Biochemist: The target is a BLUF domain-containing protein from Sphingomonas, with this sequence: MHQIIYISTARPGITQADVDAVLTSSRANNARDGITGLLISDGTRFLQALEGQRKLVETAYDRIRRDARHRAAVILSSKDISDRQFGSWDMAFGGFGKIRDGGALRDVVDRLVAEVRDPNTRALFSGFTRIARKTAA

The starting nanobody, numbered sequentially along its chain, is: QVQLQESGGGLVQAGGSLRLSCAASGITGIVESMAWYRQTPGKQRERIAIIYILGETNYVDSVKGRFTISRDDAKNTMYLQMNSLIPEDTAVYYCNLRLVGPRGGGDFWGRGTQVTVSS

Computed backbone of the complex, before any changes:
Amino acid sequence: MHQIIYISTARPGITQADVDAVLTSSRANNARDGITGLLISDGTRFLQALEGQRKLVETAYDRIRRDARHRAAVILSSKDISDRQFGSWDMAFGGFGKIRDGGALRDVVDRLVAEVRDPNTRALFSGFTRIARKTAA
Amino acid sequence: QVQLQESGGGLVQAGGSLRLSCAASGITGIVESMAWYRQTPGKQRERIAIIYILGETNYVDSVKGRFTISRDDAKNTMYLQMNSLIPEDTAVYYCNLRLVGPRGGGDFWGRGTQVTVSS
Repeated sequence: MHQIIYISTARPGITQADVDAVLTSSRANNARDGITGLLISDGTRFLQALEGQRKLVETAYDRIRRDARHRAAVILSSKDISDRQFGSWDMAFGGFGKIRDGGALRDVVDRLVAEVRDPNTRALFSGFTRIARKTAA
Repeated sequence: QVQLQESGGGLVQAGGSLRLSCAASGITGIVESMAWYRQTPGKQRERIAIIYILGETNYVDSVKGRFTISRDDAKNTMYLQMNSLIPEDTAVYYCNLRLVGPRGGGDFWGRGTQVTVSS
């Protein structure tokens, strides 16, 4: 079992409907390939965990990295895992929300990762929601 | 057990309004989204409105401006306000709820409520 966690820059003007369309179109492929994880966005960046068989996770990451809805994808963690950390039935979408608009995205993400057993995985997601964008406020 | 119960369907004349409700019980995880689908005989079920975890909504073009999805989190209830109804809106309407979380998730469905719009 392999896990990749990456961060990327969303294209300007990306919306929650755009993200929902991506997840909807990829849901059958993820179910077929046994890929689970979590996707979140603050409207400027994406953070996503991908978990599954190594070849299928790497193939999925290669497809995702080339998607025009974002750019500058950077792997933050790539490691073998014994158990899925996001053991839902498919790719969870943890929300789309501006970090500077209070703690709504943070609160949702904190609930989603509270039972994630790997503290490094949990910290990456918690840290994403706590890194304020200082250019807009 | 997650259970969804739709209500508010029925017969209405064209141009009229209906409000559908979906009461949810047995929720054991985080609600990622709630949505309304509809289905006519011989066709696939179509998602027509969705409300996401942080409150953003989206609609298919055929209902934009006429239908409004909303929710009352205190009552675990979702609503669909349907205005300016036309005969093409005749369908069975289904409530959908998507749960996520490390301990389990899935899509959950109501049994549906019939909406019939007469000309």

Structural biologist: Every structure and every effect on binding here is computed, not measured.

Biochemist: Is binding predicted to be enhanced in the Glu56Tyr + Arg98Asn + Leu99Val mutant?

Structural biologist: No, greatly diminished. In the starting binder, Glu56 in CDR2 rests against the target's Gln16. In CDR3, Arg98 forms a salt bridge with the target's Asp90, while Leu99 has no consistent contact. The mutant cannot be placed reliably on the target. Losing the salt bridge may matter, but the substitutions come together, so none can be singled out. The starting design remains the parent.

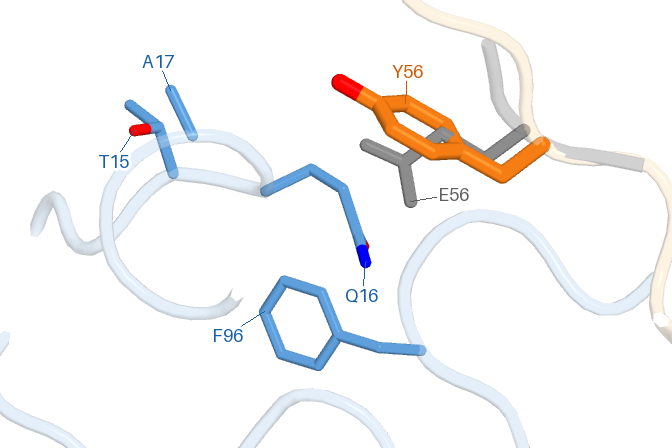
Binder substitution Glu56Tyr near target Thr15, Gln16, Ala17 and Phe96, with the old side chain gray, the new one orange and target residues blue. Only one of the repeated predictions is pictured each time, with dashes for its possible hydrogen bonds; only those that persist from model to model count as bonds in the text.

Biochemist: Does Val100Thr leave the predicted affinity intact?

Structural biologist: No, it actually increases. Val100 in CDR3 lies against the target's Trp89 and Ala92, whereas threonine, similar in shape but polar, only grazes Ala92, Phe93 and Leu112. Elsewhere, binder Tyr52 gains contact with target Phe93, and binder Pro102 with target Leu112. The benefit may therefore come from how the neighbors settle. This mutant becomes the parent.

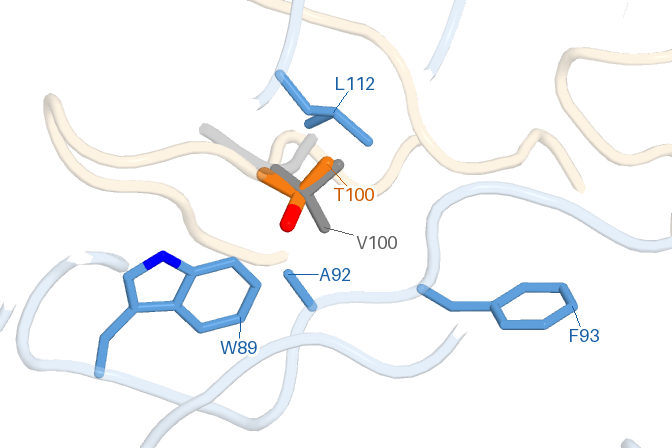
Binder substitution Val100Thr with target Trp89, Ala92, Phe93 and Leu112.

Biochemist: Is Asn58Val a gain or a loss for binding?

Structural biologist: Seemingly a gain, by the prediction. Asn58 in CDR2 touches the target's Ala17 and hydrogen-bonds to its Asp20. Valine gives up that bond but fits against Gln16, Ala17 and Asp20, and binder Tyr52 now reaches target Leu23. A snug nonpolar fit on this helix appears to be worth more than the hydrogen bond. Val58 is carried forward alongside Thr100.

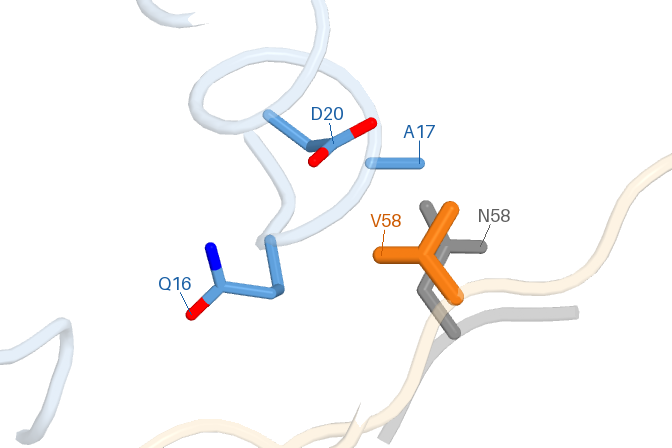
Binder substitution Asn58Val with target Gln16, Ala17 and Asp20.

Biochemist: Does Gly105Trp enhance binding in the model?

Structural biologist: No, modelled binding is diminished. Gly105 in CDR3 just brushes the target's Trp89, while tryptophan spreads over Phe86, Gly87, Ser88 and Ala92. The added contact does not explain the decline, though the loop may need glycine's flexibility. The parent stays.

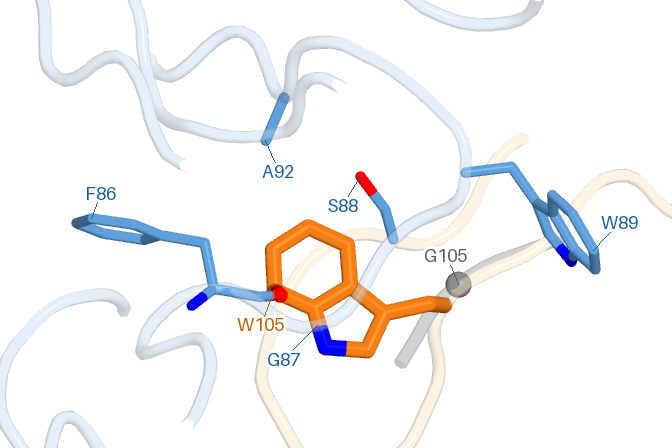
Binder substitution Gly105Trp with target Phe86, Gly87, Ser88, Trp89 and Ala92.

Biochemist: Is affinity expected to stay intact with Val58Thr?

Structural biologist: No, predicted affinity drops. Threonine keeps valine's contacts with the target's Gln16 and Ala17 but loses Asp20. Binder Tyr52 also parts from target Leu23, and binder Arg98 from target Trp89. Since the substitution merely trades a methyl for a hydroxyl, and polar asparagine also trails valine, this position seems to prefer a nonpolar side chain. Val58 is kept.

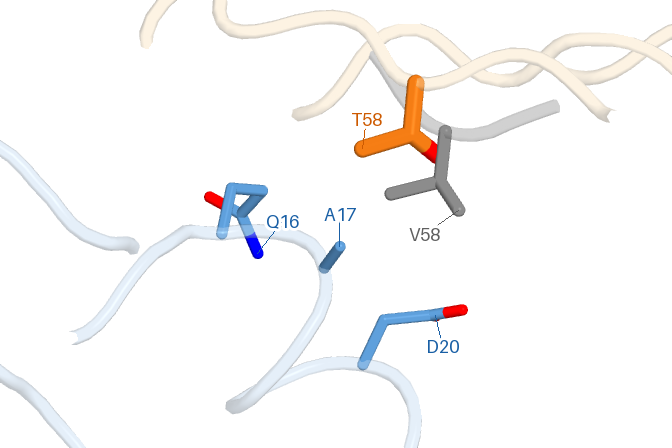
Binder substitution Val58Thr with target Gln16, Ala17 and Asp20.

Biochemist: Is Tyr52Lys + Thr100Ile + Asp107Ser a gain or a loss?

Structural biologist: Seemingly a large loss, as computed. The parent's Tyr52 in CDR2 lies against the target's Gln16, Asp20, Leu23 and Phe93 and hydrogen-bonds to Asp20. In CDR3, Thr100 lightly touches target Ala92, Phe93 and Leu112, and Asp107 skims target Trp89. No dependable complex emerges for the mutant. Tyrosine has the most to lose, but this combination cannot establish the cause. The parent is unchanged.

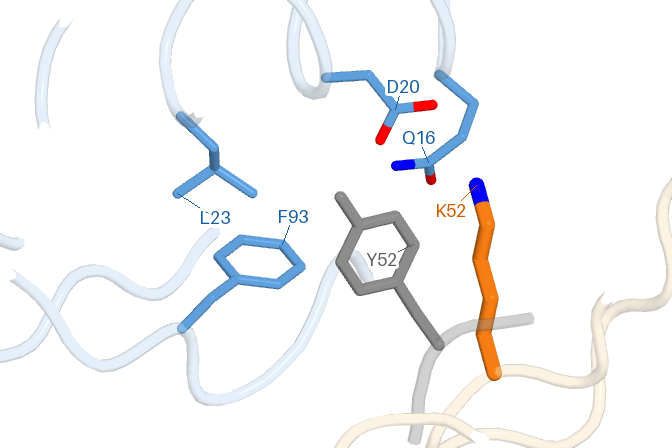
Binder substitution Tyr52Lys with target Gln16, Asp20, Leu23 and Phe93.

Biochemist: Is predicted binding enhanced by Arg98Gln?

Structural biologist: No, it is sharply diminished. Arg98 sits near the target's Arg27, a like charge, but it also leans on Trp89 and pairs with Asp90. Glutamine removes the possible repulsion along with both favorable interactions, leaving only a faint touch on Arg27. A new backbone hydrogen bond between binder Pro102 and target Gly87 does not compensate. Arginine's reach and charge apparently outweigh its awkward neighbor, and it stays.

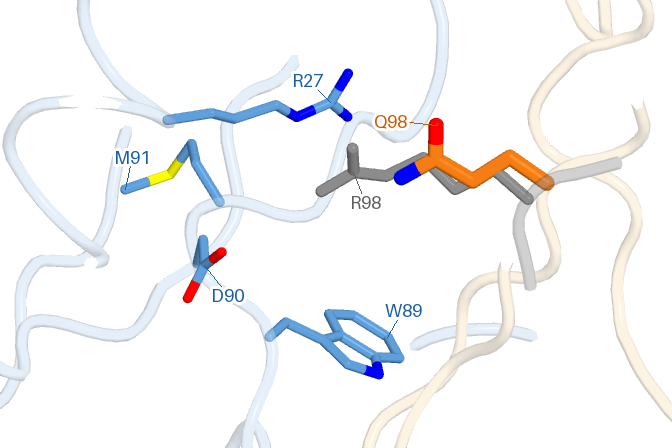
Binder substitution Arg98Gln with target Arg27, Trp89, Asp90 and Met91.

Biochemist: Does Tyr52Ser preserve the modelled affinity?

Structural biologist: No, it drops steeply. Serine retains a hydroxyl but makes no lasting contact, probably because it is too short to reach the target's Asp20 or span Gln16, Leu23 and Phe93. Binder Glu32 picks up target Ala92, but in CDR3, Arg98 loses target Trp89 and Pro102 loses target Leu112. The ring seems to help seat the wider interface. The parent keeps Tyr52.

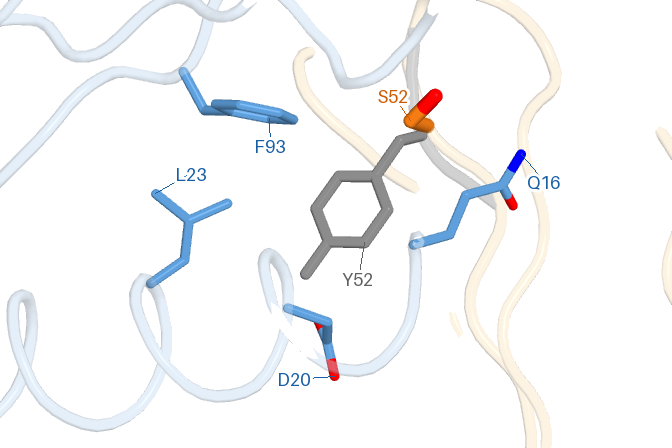
Binder substitution Tyr52Ser with target Gln16, Asp20, Leu23 and Phe93.

Biochemist: And Tyr52Lys on its own, gain or loss?

Structural biologist: Seemingly a heavy loss in predicted binding. Lysine could in principle pair with the target's Asp20, yet the mutant finds no convincing placement. A flexible, charged chain is presumably a poor replacement for a flat ring against target Leu23 and Phe93. This substitution alone could account for the earlier result with Thr100Ile and Asp107Ser. The parent stands.

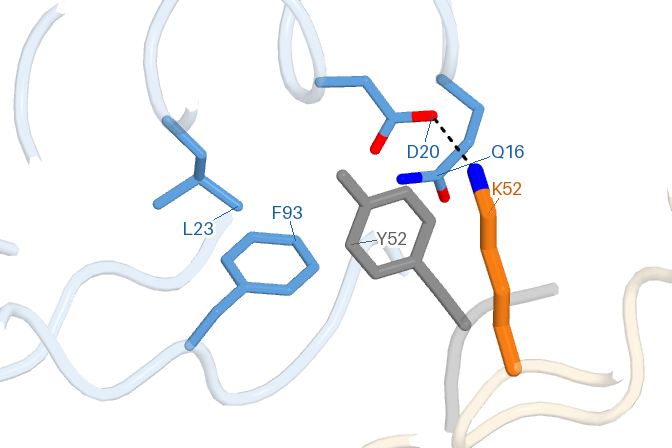
Binder substitution Tyr52Lys with target Gln16, Asp20, Leu23 and Phe93.

Biochemist: Does Arg103Lys enhance the computed binding?

Structural biologist: No, it is essentially unaltered. At this CDR3 position, both side chains rest against the target's Glu115 and form a salt bridge with it, which suggests either positive group will serve. With no clear gain, the parent retains arginine.

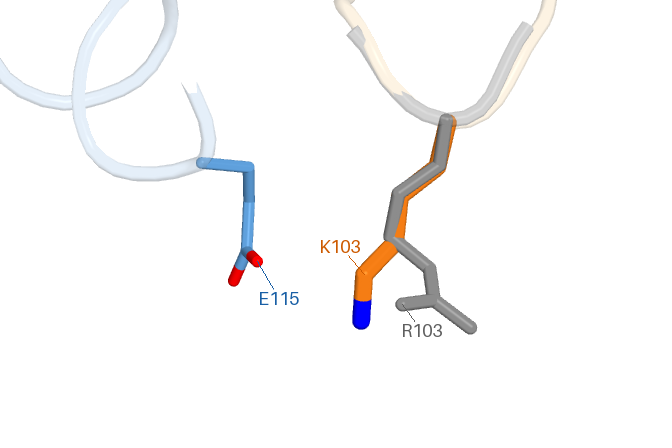
Binder substitution Arg103Lys with target Glu115.

Biochemist: Does Arg98Asp leave affinity intact?

Structural biologist: No, predicted affinity falls a long way. Aspartate might seem a good partner for the target's Arg27, but the model yields no trustworthy complex. The short acid probably cannot replace arginine against target Trp89, and it may be repelled by Asp90. Neutral glutamine also fares badly, so losing arginine is the common factor. The parent is retained.

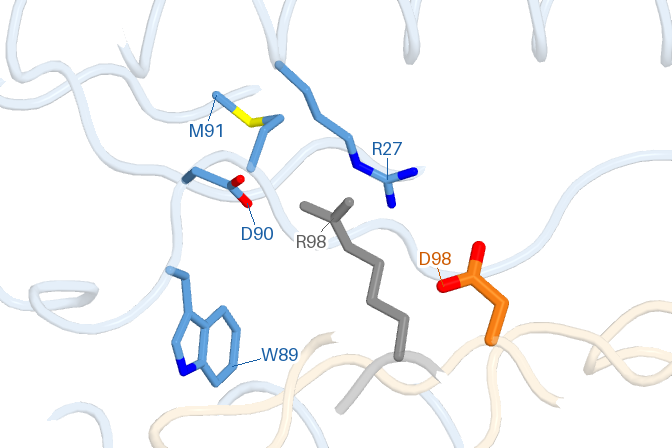
Binder substitution Arg98Asp with target Arg27, Trp89, Asp90 and Met91.

Biochemist: Is Ile53Gln + Glu56Gly + Thr100Val a gain or a loss?

Structural biologist: Seemingly a gain in modelled binding. In CDR2, Gln53 keeps isoleucine's contact with the target's Val108 and adds hydrogen bonds to the backbone of Phe93 and Gly94, which a hydrocarbon side chain cannot make. Gly56 only grazes target Gln16, where glutamate sat more fully. Position 100 returns to valine, exchanging light touches for firmer contact with target Ala92. The new hydrogen bonds are a plausible explanation, but no substitution is isolated here. All three enter the parent.

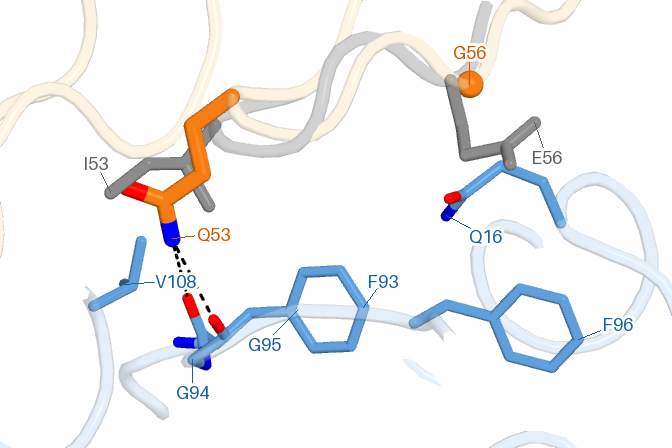
Binder substitutions Ile53Gln and Glu56Gly with target Gln16, Phe93, Gly94, Gly95, Phe96 and Val108.

Biochemist: Is binding expected to be enhanced by Glu32Asp + Tyr52Trp + Val58Thr?

Structural biologist: No, strongly diminished. In CDR1, the shorter Asp32 keeps glutamate's salt bridge to the target's Arg27 and its contact with Phe93, but loses the hydrogen bond to the Phe93 backbone. Trp52 still meets target Gln16, Asp20 and Phe93, but lacks tyrosine's Leu23 contact and hydrogen bond to Asp20. Thr58 holds only target Ala17, and binder Pro102 loses target Leu112. These conservative changes may add up, though only Val58Thr is seen to hurt alone, on an earlier parent. None is kept.

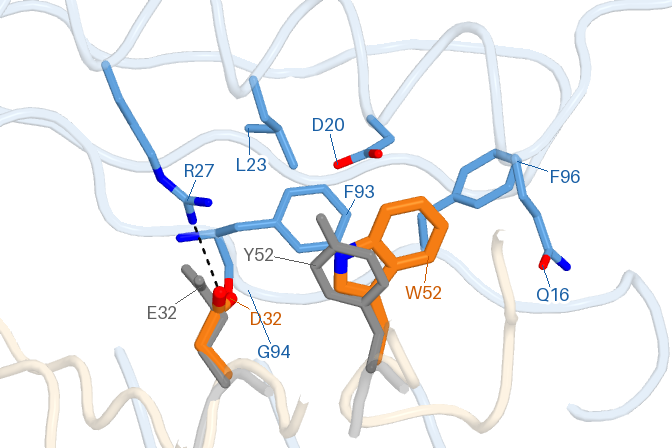
Binder substitutions Tyr52Trp and Glu32Asp with target Gln16, Asp20, Leu23, Arg27, Phe93, Gly94 and Phe96.

Biochemist: Does predicted affinity stay intact with Gln53Val + Leu54Ser + Pro102Tyr?

Structural biologist: No, it drops markedly. Val53 forfeits the hydrogen bonds to the target's backbone and hardly reaches Val108. Its neighbor Ser54 touches target Phe96 instead of leucine's Gly95, Ala104 and Leu105. In CDR3, Pro102 nestles against target Phe86, Leu112 and Glu115, with a backbone hydrogen bond to Gly87, whereas tyrosine only skims Ser88 and Trp89. Binder Val100 moves from target Ala92 to Leu112, and binder Arg103 no longer lies closely against target Glu115. Both loops lose contacts, so the blame cannot be apportioned. The parent stays.

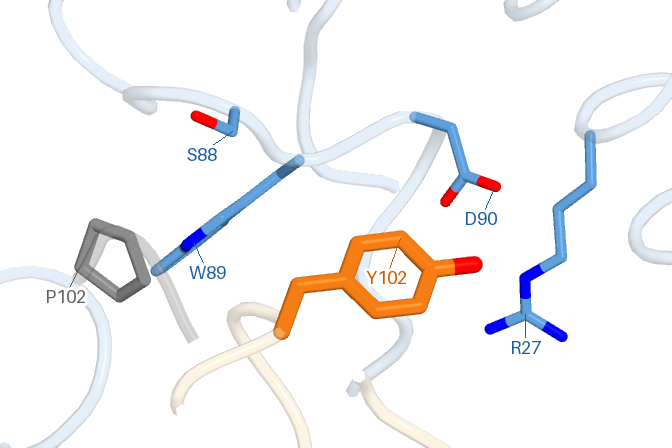
Binder substitution Pro102Tyr with target Arg27, Ser88, Trp89 and Asp90, the old binder overlaid on the new pose.

Biochemist: Is Gly106Val a gain or a loss for binding?

Structural biologist: Seemingly a large loss, going by the prediction. Gly106 in CDR3 is only just in touch with the target's Trp89. Valine makes no stable contact, and the binder shifts. Its Val100 gains target Leu112, but Glu32 loses its hydrogen bond to the target's Phe93 backbone, and Tyr52 comes away from target Gln16 and Asp20. Glycine may allow a loop shape that branched valine disfavors. The parent keeps it.

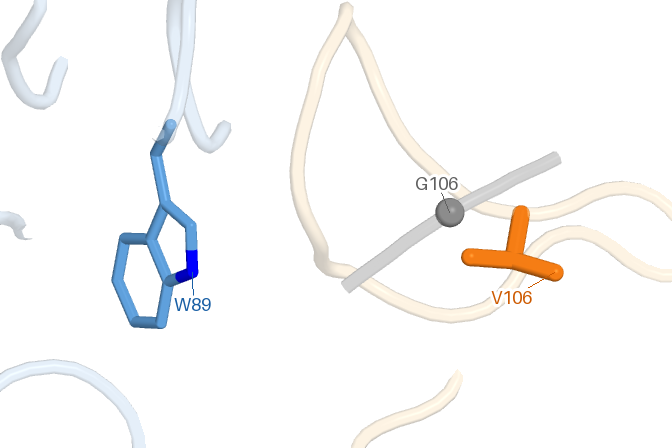
Binder substitution Gly106Val with target Trp89.

Biochemist: Which design is best overall?

Structural biologist: The one carrying Ile53Gln + Glu56Gly + Asn58Val, with position 100 back at its original valine. It is predicted to bind far better than the start, with a confidently modelled interface. Its sequence is: QVQLQESGGGLVQAGGSLRLSCAASGITGIVESMAWYRQTPGKQRERIAIIYQLGGTVYVDSVKGRFTISRDDAKNTMYLQMNSLIPEDTAVYYCNLRLVGPRGGGDFWGRGTQVTVSS

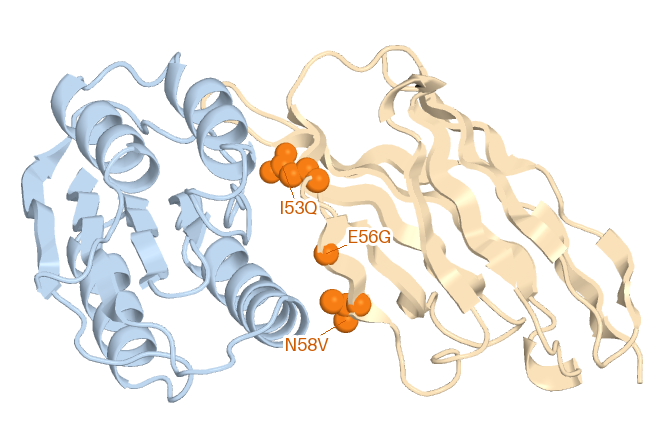
The whole final complex, with the target pale blue, the binder pale orange and side chains that differ from the start as orange spheres.

Biochemist: What does this target want from a binder?

Structural biologist: The predictions favor tyrosine at binder position 52, spanning the target's Gln16, Asp20, Leu23 and Phe93, and a compact nonpolar valine at 58 against the same helix. They favor arginine at 98 by target Trp89, despite the nearby Arg27, although its salt bridge to Asp90 is absent from the final model. At 103, either arginine or lysine pairs with target Glu115, and position 100 accommodates valine or threonine, depending on context.

Other preferences rest only on combined mutants: Glu32 and Gln53 for hydrogen bonds to the target's backbone around Phe93, and Leu54 and Pro102 for nonpolar contact near its Leu105 and Leu112. Binder Ile30, against target Arg111 and Leu112, and framework Arg47, paired with target Asp20, also form part of the interface but are never varied.

The predictions disfavor serine or lysine at binder position 52, polar residues at 58, glutamine or aspartate at 98, and bulk in place of the glycines at 105 and 106, even where it adds contact.